Client: My target is a DUF1659 domain-containing protein from Lactobacillaceae: MKKTWIKANATYTMVGAGHEKGLRRNFTNVVEDVSDEQLTKFGAVLADLSGDSFEKVVVNNATIIAE

My starting binder is a nanobody: EVQLVESGGGLVQAGDSLRLSCTASGRISSNSYMAWFRQAPGKEREFVSVILLGFRGADYADSVRGRFSISADSAKNTVYLQMNSLKPEDTAVYYCAVARDPNSTRMRYPSEYAHWGQGTQVTVSS

Modelled complex:
């Protein structure tokens, strides 16, 4: 049995004037071992640059299991 | 100690593309932010783009969003800035920089950066 990680993305939800229900920003090519700390720090950077608030981030991983 | 060297600047026409490179001479942590700034004559250094190396998350100043793209090649210790659809107002010296503190969130401010390259001139004629 062989597991092979393929890819990940991170989808940030930003909330602010004009997007009170949330604006989603998707980032592809996220590394396999991204940490919670890296994810939350980048969310804060996005918030500072845009003037919005960082609400949440969802990380999706794809892995093949074969044999 | 990290030393940064920019390259790829030049004189081009409006609408052209250029690709800038920034190569680091030392180890840079995967938790580090790297950024591009630019400075036109008589103006202060202006934020252009930032990337979180290990994550590869990136963002841009509004004036370049959709036209510029930042990327990184960890194997070569190099960060790139692909500049498309260049305009005369993009004329400036472009600097790359490494953030002083990976815990800072204020990445658009030059004071948050400890190591700077020498700059590379980009001139866009109309």
């Amino acid at each position: 049995m062989k597991k092979t990680w393929i890819k990940a993305n991170a989808t940030y939800t930003m909330v602010g004037a004009g997007h009170e229900k949330g604006l989603r920003r998707n980032f592809t090519n996220v590394v396999e071992d991204v940490s919670d700390e890296q994810l939350t720090k980048f969310g804060a950077v996005l918030a500072d640059l845009s003037g919005d608030s960082f609400e949440k981030v969802v990380v999706n991983n794809a892995t093949i299991i074969a044999e | 100690e990290v030393q940064l060297v920019e390259s790829g600047g030049g004189l081009v026409q409006a609408g052209d593309s250029l690709r800038l490179s920034c190569t680091a001479s030392g180890r840079i942590s995967s938790n580090s932010y790297m950024a591009w700034f630019r400075q036109a004559p008589g103006k202060e250094r202006e934020f252009v783009s930032v990337i979180l190396l290990g994550f590869r998350g990136a963002d841009y100043a509004d004036s370049v969003r959709g036209r510029f793209s930042i990327s990184a090649d960890s194997a070569k210790n190099t960060v790139y800035l692909q500049m498309n659809s260049l305009k005369p107002e993009d004329t400036a010296v472009y600097y790359c920089a490494v953030a002083r503190d990976p815990n800072s969130t204020r990445m658009r401010y030059p004071s948050e950066y400890a190591h700077w390259g020498q700059g590379t001139q980009v001139t866009v004629s109309s």

What is the site like?

Consultant: It centres on a target helix carrying hydrophobic F42, V45 and L49 alongside polar Q38, K41 and D48, with strand and loop residues nearby. The binder meets it with all three CDR loops and some framework. Numbering is sequential along each chain, not by an antibody scheme. Every structure and binding effect here is computed, not measured in a laboratory.

Client: The first step is F to W at position 55, in CDR2. Keep or toss, binding-wise?

Consultant: Either; predicted binding is about the same. The binder's F55 sits among the target's A10, Y12, V30, V34, L39 and F42. Tryptophan reaches F27 and V31 but gives up Y12, V34 and L39, apparently an even trade within this hydrophobic patch. F55 stays.

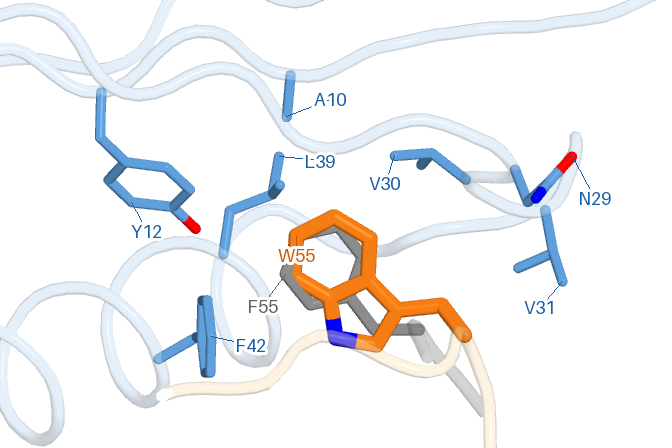
F to W at binder position 55, with the old side chain gray, the new one orange and target residues, including Y12, V30 and F42, blue. In every panel, a dashed line is a polar contact in that particular model; the discussion ignores those that don't recur across predictions.

Client: With R to K at position 106, in CDR3, does it bind less or more avidly?

Consultant: About equally avidly, the predictions say. Both side chains form a salt bridge with the target's D48, and lysine also rests against it, so either positive group seems to serve. R106 stays.

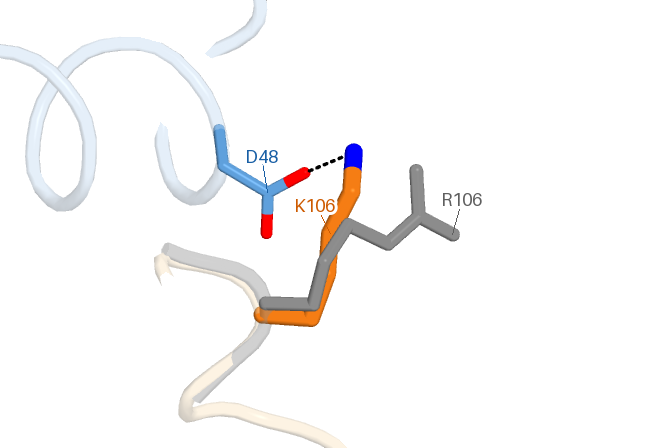
R to K at binder position 106, beside target D48.

Client: Does R to A at position 108 compromise recognition of the target?

Consultant: No, predicted recognition is essentially unaffected. This CDR3 arginine pairs with the target's D48 and leans on L49, whereas alanine only grazes L49. Perhaps the binder's R106, which also pairs with D48, makes the lost salt bridge dispensable. With nothing gained, R108 stays.

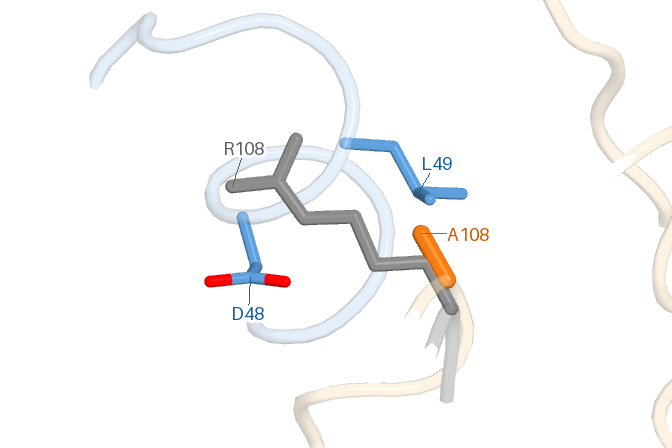
R to A at binder position 108, beside target D48 and L49.

Client: Would you expect S to L at position 30, A to F at position 58 and N to H at position 103 to destabilise the complex?

Consultant: No, its modelled stability stays about the same. In CDR2, alanine 58 skims the target's F27 and F42, and phenylalanine settles against F27. Before and after, binder position 30 only brushes target Q38, as position 103 does E37 and K41. These look like tolerant edge positions, and no mutation is kept.

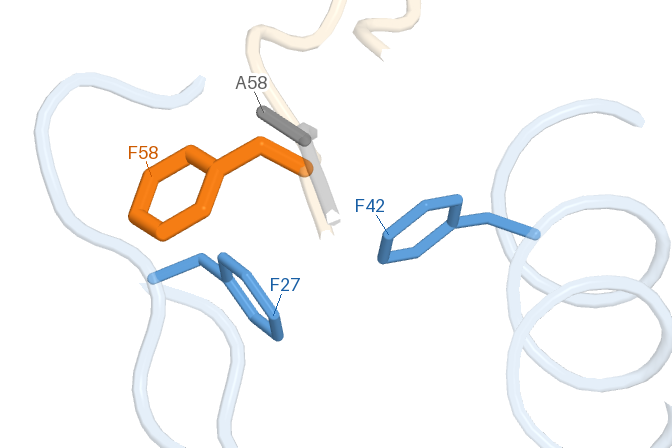
A to F at binder position 58, beside target F27 and F42.

Client: Should I expect a boost from N to K at position 31, Y to E at position 33 and F to E at position 55?

Consultant: No, expect a steep decline in binding. In CDR1, N31 hydrogen-bonds to the target's Q38 and Y33 lies on V45, while CDR2's F55 fills the hydrophobic patch. The variant cannot be placed reliably, so its contacts are unknown. Burying charges where aromatic rings sit is probably costly, but no single mutation can be blamed. All are dropped.

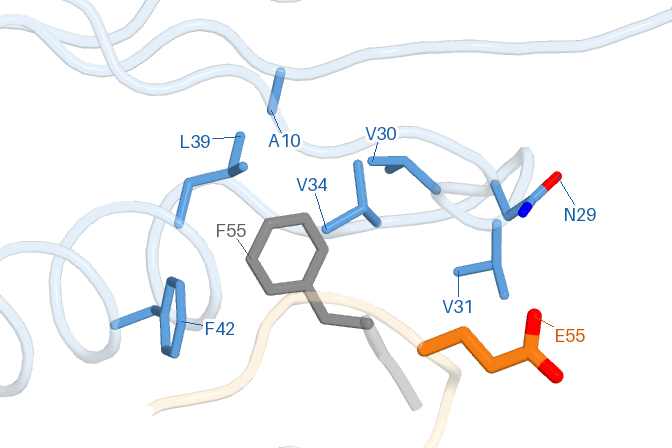
F to E at binder position 55, laid onto the earlier pose near target V30, L39 and F42.

Client: With R to K at position 56, would the binder lose grip?

Consultant: No, its predicted grip is much the same. This CDR2 arginine only skirts the target's N29 and V31, and lysine makes no lasting contact, so there seems little to lose. R56 stays.

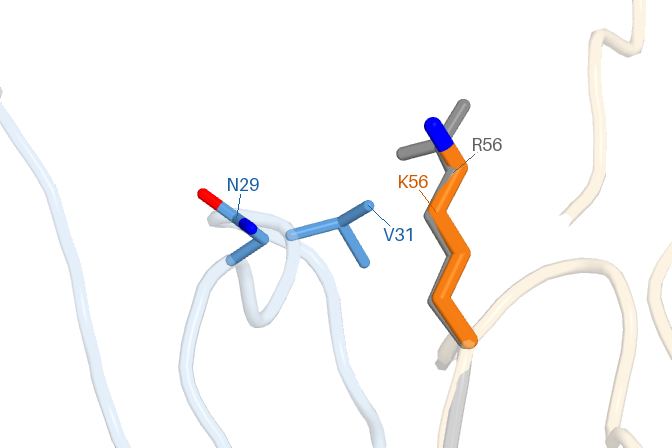
R to K at binder position 56, near target N29 and V31.

Client: L to S at position 52, T to L at position 105 and M to D at position 107: keep or toss?

Consultant: Toss; predicted binding is far worse. The binder's L52 lightly touches target Q38 and F42, while T105 and M107, in CDR3, rest on the helix at A44 and V45. No dependable arrangement emerges for the variant. Aspartate facing a hydrophobic valine is a plausible culprit, though this step does not isolate it.

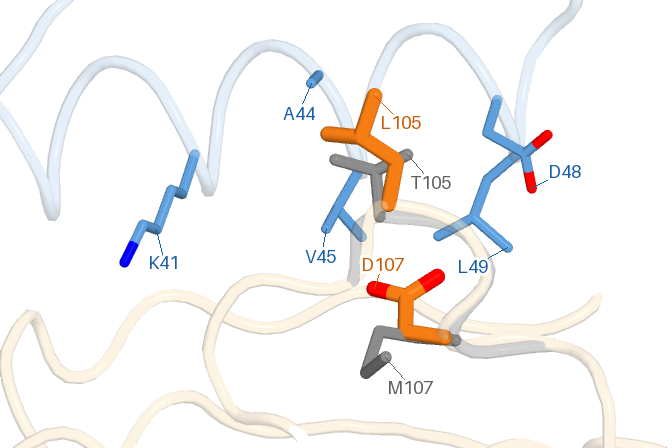
T to L at binder position 105 and M to D at 107, laid onto the earlier pose near target A44, V45 and D48.

Client: Does the variant with Y to W at position 33 bind less or more avidly than the best design so far?

Consultant: More avidly, by prediction. Tyrosine lies against the target's V45, while tryptophan spans K41, F42 and V45. Its larger ring system probably covers more of the helix's nonpolar surface, which can include the hydrocarbon stem of a lysine. This becomes the best design so far.

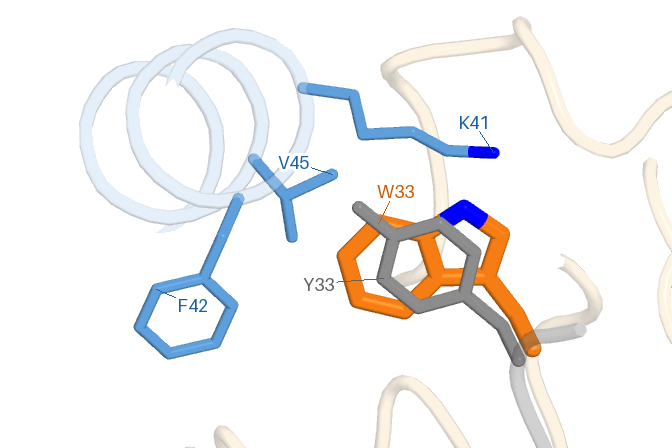
Y to W at binder position 33, beside target K41, F42 and V45.

Client: Do N to S at position 31, V to E at position 50 and P to I at position 102 compromise recognition?

Consultant: Yes, predicted recognition is severely compromised. The binder's N31 and P102 now both hydrogen-bond to target K41, and V50 sits at the fringe of V45 and L49. The variant has no trustworthy placement. A charge beside those hydrophobic residues could be responsible, as could disturbed loops around K41. None is kept.

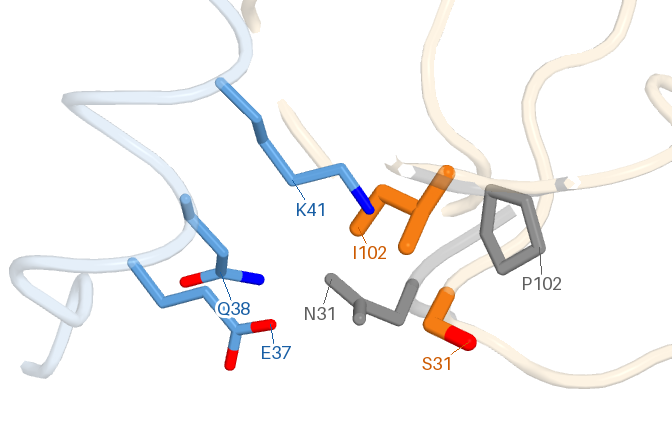
N to S at binder position 31 and P to I at 102, laid onto the earlier pose near target E37, Q38 and K41.

Client: Would N to D at position 31, W to Y at position 33 and M to L at position 107 destabilise the complex?

Consultant: Yes, it is predicted to be less stable. Aspartate keeps the backbone hydrogen bond to target K41 but exchanges the other K41 bond for one to Q38. Leucine meets target V45 as methionine does. Tyrosine touches target K41 and V45 and bonds to K41's backbone, but loses F42. That reversal is the likeliest cause, given the earlier comparison at position 33 alone. The set is dropped.

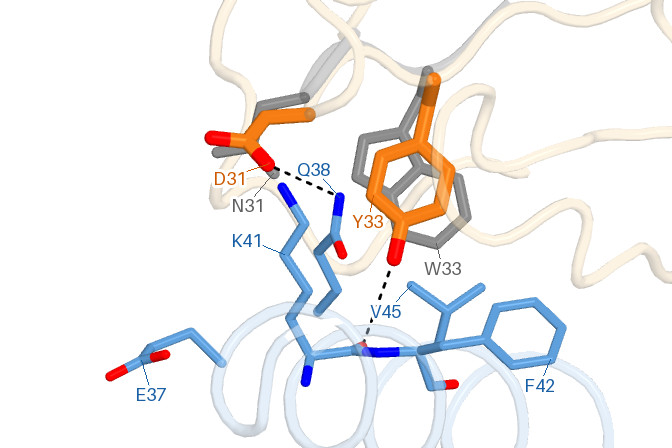
W to Y at binder position 33 and N to D at 31, beside target Q38, K41, F42 and V45.

Client: Should I expect G to S at position 57 to boost binding?

Consultant: No, expect no real change. This CDR2 glycine hardly reaches the target's F42. Serine sits against F27 and F42, and the binder's R56 gains contact with target V31. The added contacts bring no evident benefit, so G57 stays in this step.

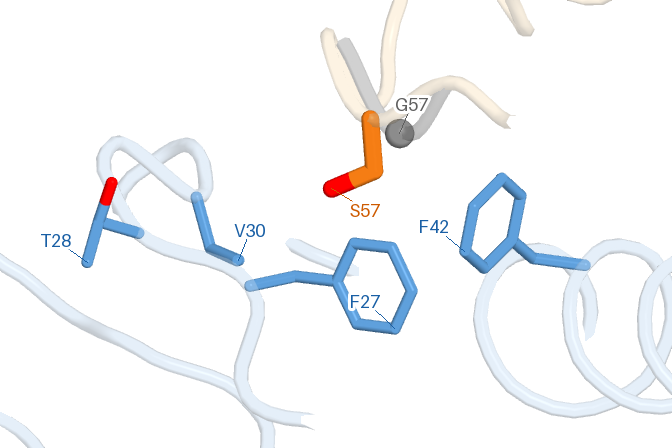
G to S at binder position 57, beside target F27 and F42.

Client: If F to M at position 55 were made, would the binder lose grip?

Consultant: No, its modelled grip tightens. In the current design, either side chain nestles among the target's V30, V34, Q38, L39 and F42, so the contacts do not explain the gain. Flexible methionine may fit the patch more comfortably than a rigid ring. M55 joins W33 in the best design so far.

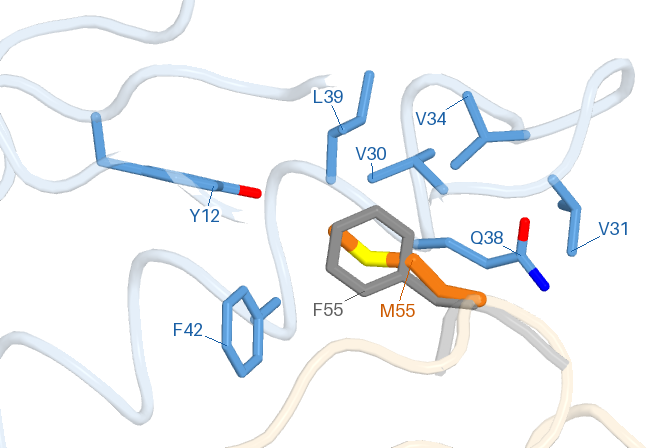
F to M at binder position 55, among target V30, V34, Q38, L39 and F42.

Client: G to A at position 54: keep or toss?

Consultant: Toss; computed binding worsens. This CDR2 glycine just brushes the target's V31 and Q38. Alanine presses on Q38, and the binder's N31 gains a hydrogen bond to that residue, neither of which explains a loss. The loop may need a backbone shape that glycine adopts more easily.

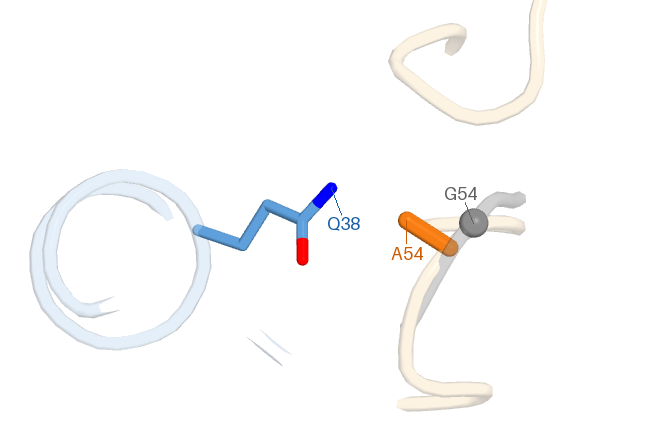
G to A at binder position 54, beside target Q38.

Client: And with G to Y at position 54, does it bind less or more avidly?

Consultant: Less avidly, according to the prediction. Tyrosine reaches further than glycine, lying on the target's V31 and D33 and hydrogen-bonding to D33, while the binder's N31 again bonds to target Q38. Small and large replacements both lose despite extra contacts, which again suggests a backbone preference. G54 stays.

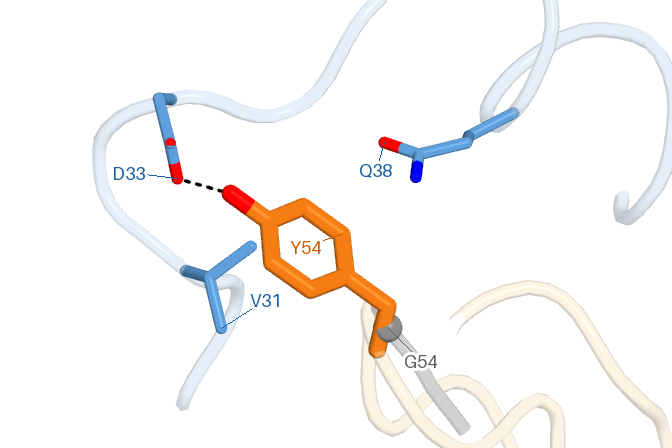
G to Y at binder position 54, beside target V31, D33 and Q38.

Client: Do V to N at position 50, L to A at position 52 and A to S at position 58 compromise recognition?

Consultant: Yes, modelled recognition falls sharply. The binder's L52 rests on target Q38, with V50 just reaching V45 and L49, and A58 just reaching F27 and F42. The variant finds no convincing position on the target. Together these mutations make CDR2 less hydrophobic, which may be the problem, but their separate effects are unknown. All are dropped.

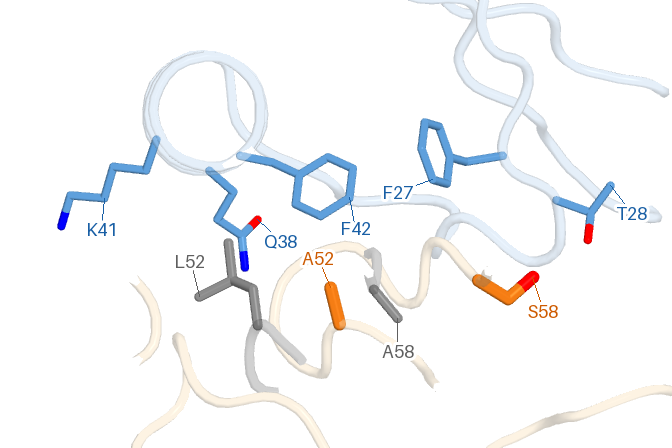
L to A at binder position 52 and A to S at 58, laid onto the earlier pose near target F27, Q38 and F42.

Client: Would you expect N to D at position 31, V to L at position 50 and G to S at position 57 to destabilise the complex?

Consultant: No, it is predicted to be stabilised. Aspartate retains the backbone hydrogen bond to target K41, and its charge may suit that lysine. Leucine rests on target V45, which valine scarcely reaches. Serine makes fuller contact with target F42, and the binder's L52 now meets that ring too. The serine is neutral alone in an earlier step, but no single mutation can take the credit here. All three are kept.

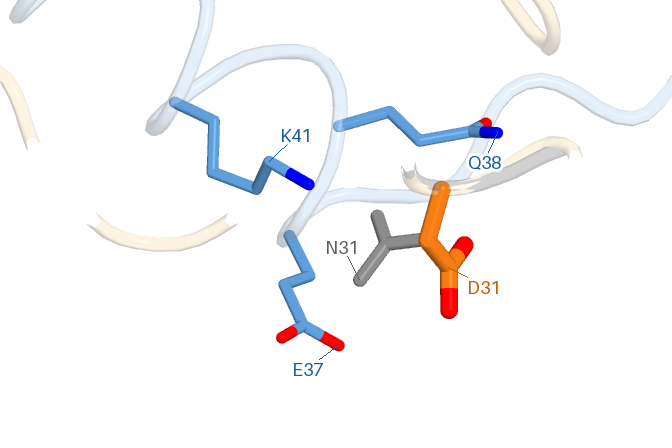
N to D at binder position 31, beside target E37, Q38 and K41.

Client: Which design is best overall?

Consultant: The one carrying D31, W33, L50, M55 and S57. It is predicted to bind far better than the start, with a confidently modelled interface: EVQLVESGGGLVQAGDSLRLSCTASGRISSDSWMAWFRQAPGKEREFVSLILLGMRSADYADSVRGRFSISADSAKNTVYLQMNSLKPEDTAVYYCAVARDPNSTRMRYPSEYAHWGQGTQVTVSS

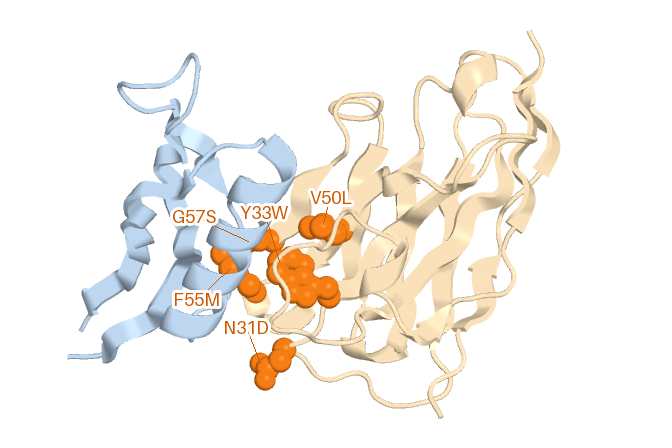
The final complex, with the target pale blue, the binder pale orange and side chains that differ from the start as orange spheres.

Client: So what does this target want from a binder?

Consultant: The predictions favor hydrophobic cover over its helix and the adjoining patch. The clearest preferences are tryptophan at binder position 33, across target K41, F42 and V45, and methionine at 55, among target V30, V34, L39 and F42. The binder's L50, L52 and M107 extend that cover, although they are only varied alongside other positions.

Polar contacts surround this core: binder D31 and P102 hydrogen-bond to target K41, while binder D59 and R108 form salt bridges with target R25 and D48, respectively. D59 is never varied, and R108 appears replaceable in the starting design.

The predictions also favor keeping glycine at binder position 54 and avoiding charged or polar replacements in the hydrophobic core, a feature of every combination that fares far worse. Extra contacts alone are no guarantee of better predicted binding.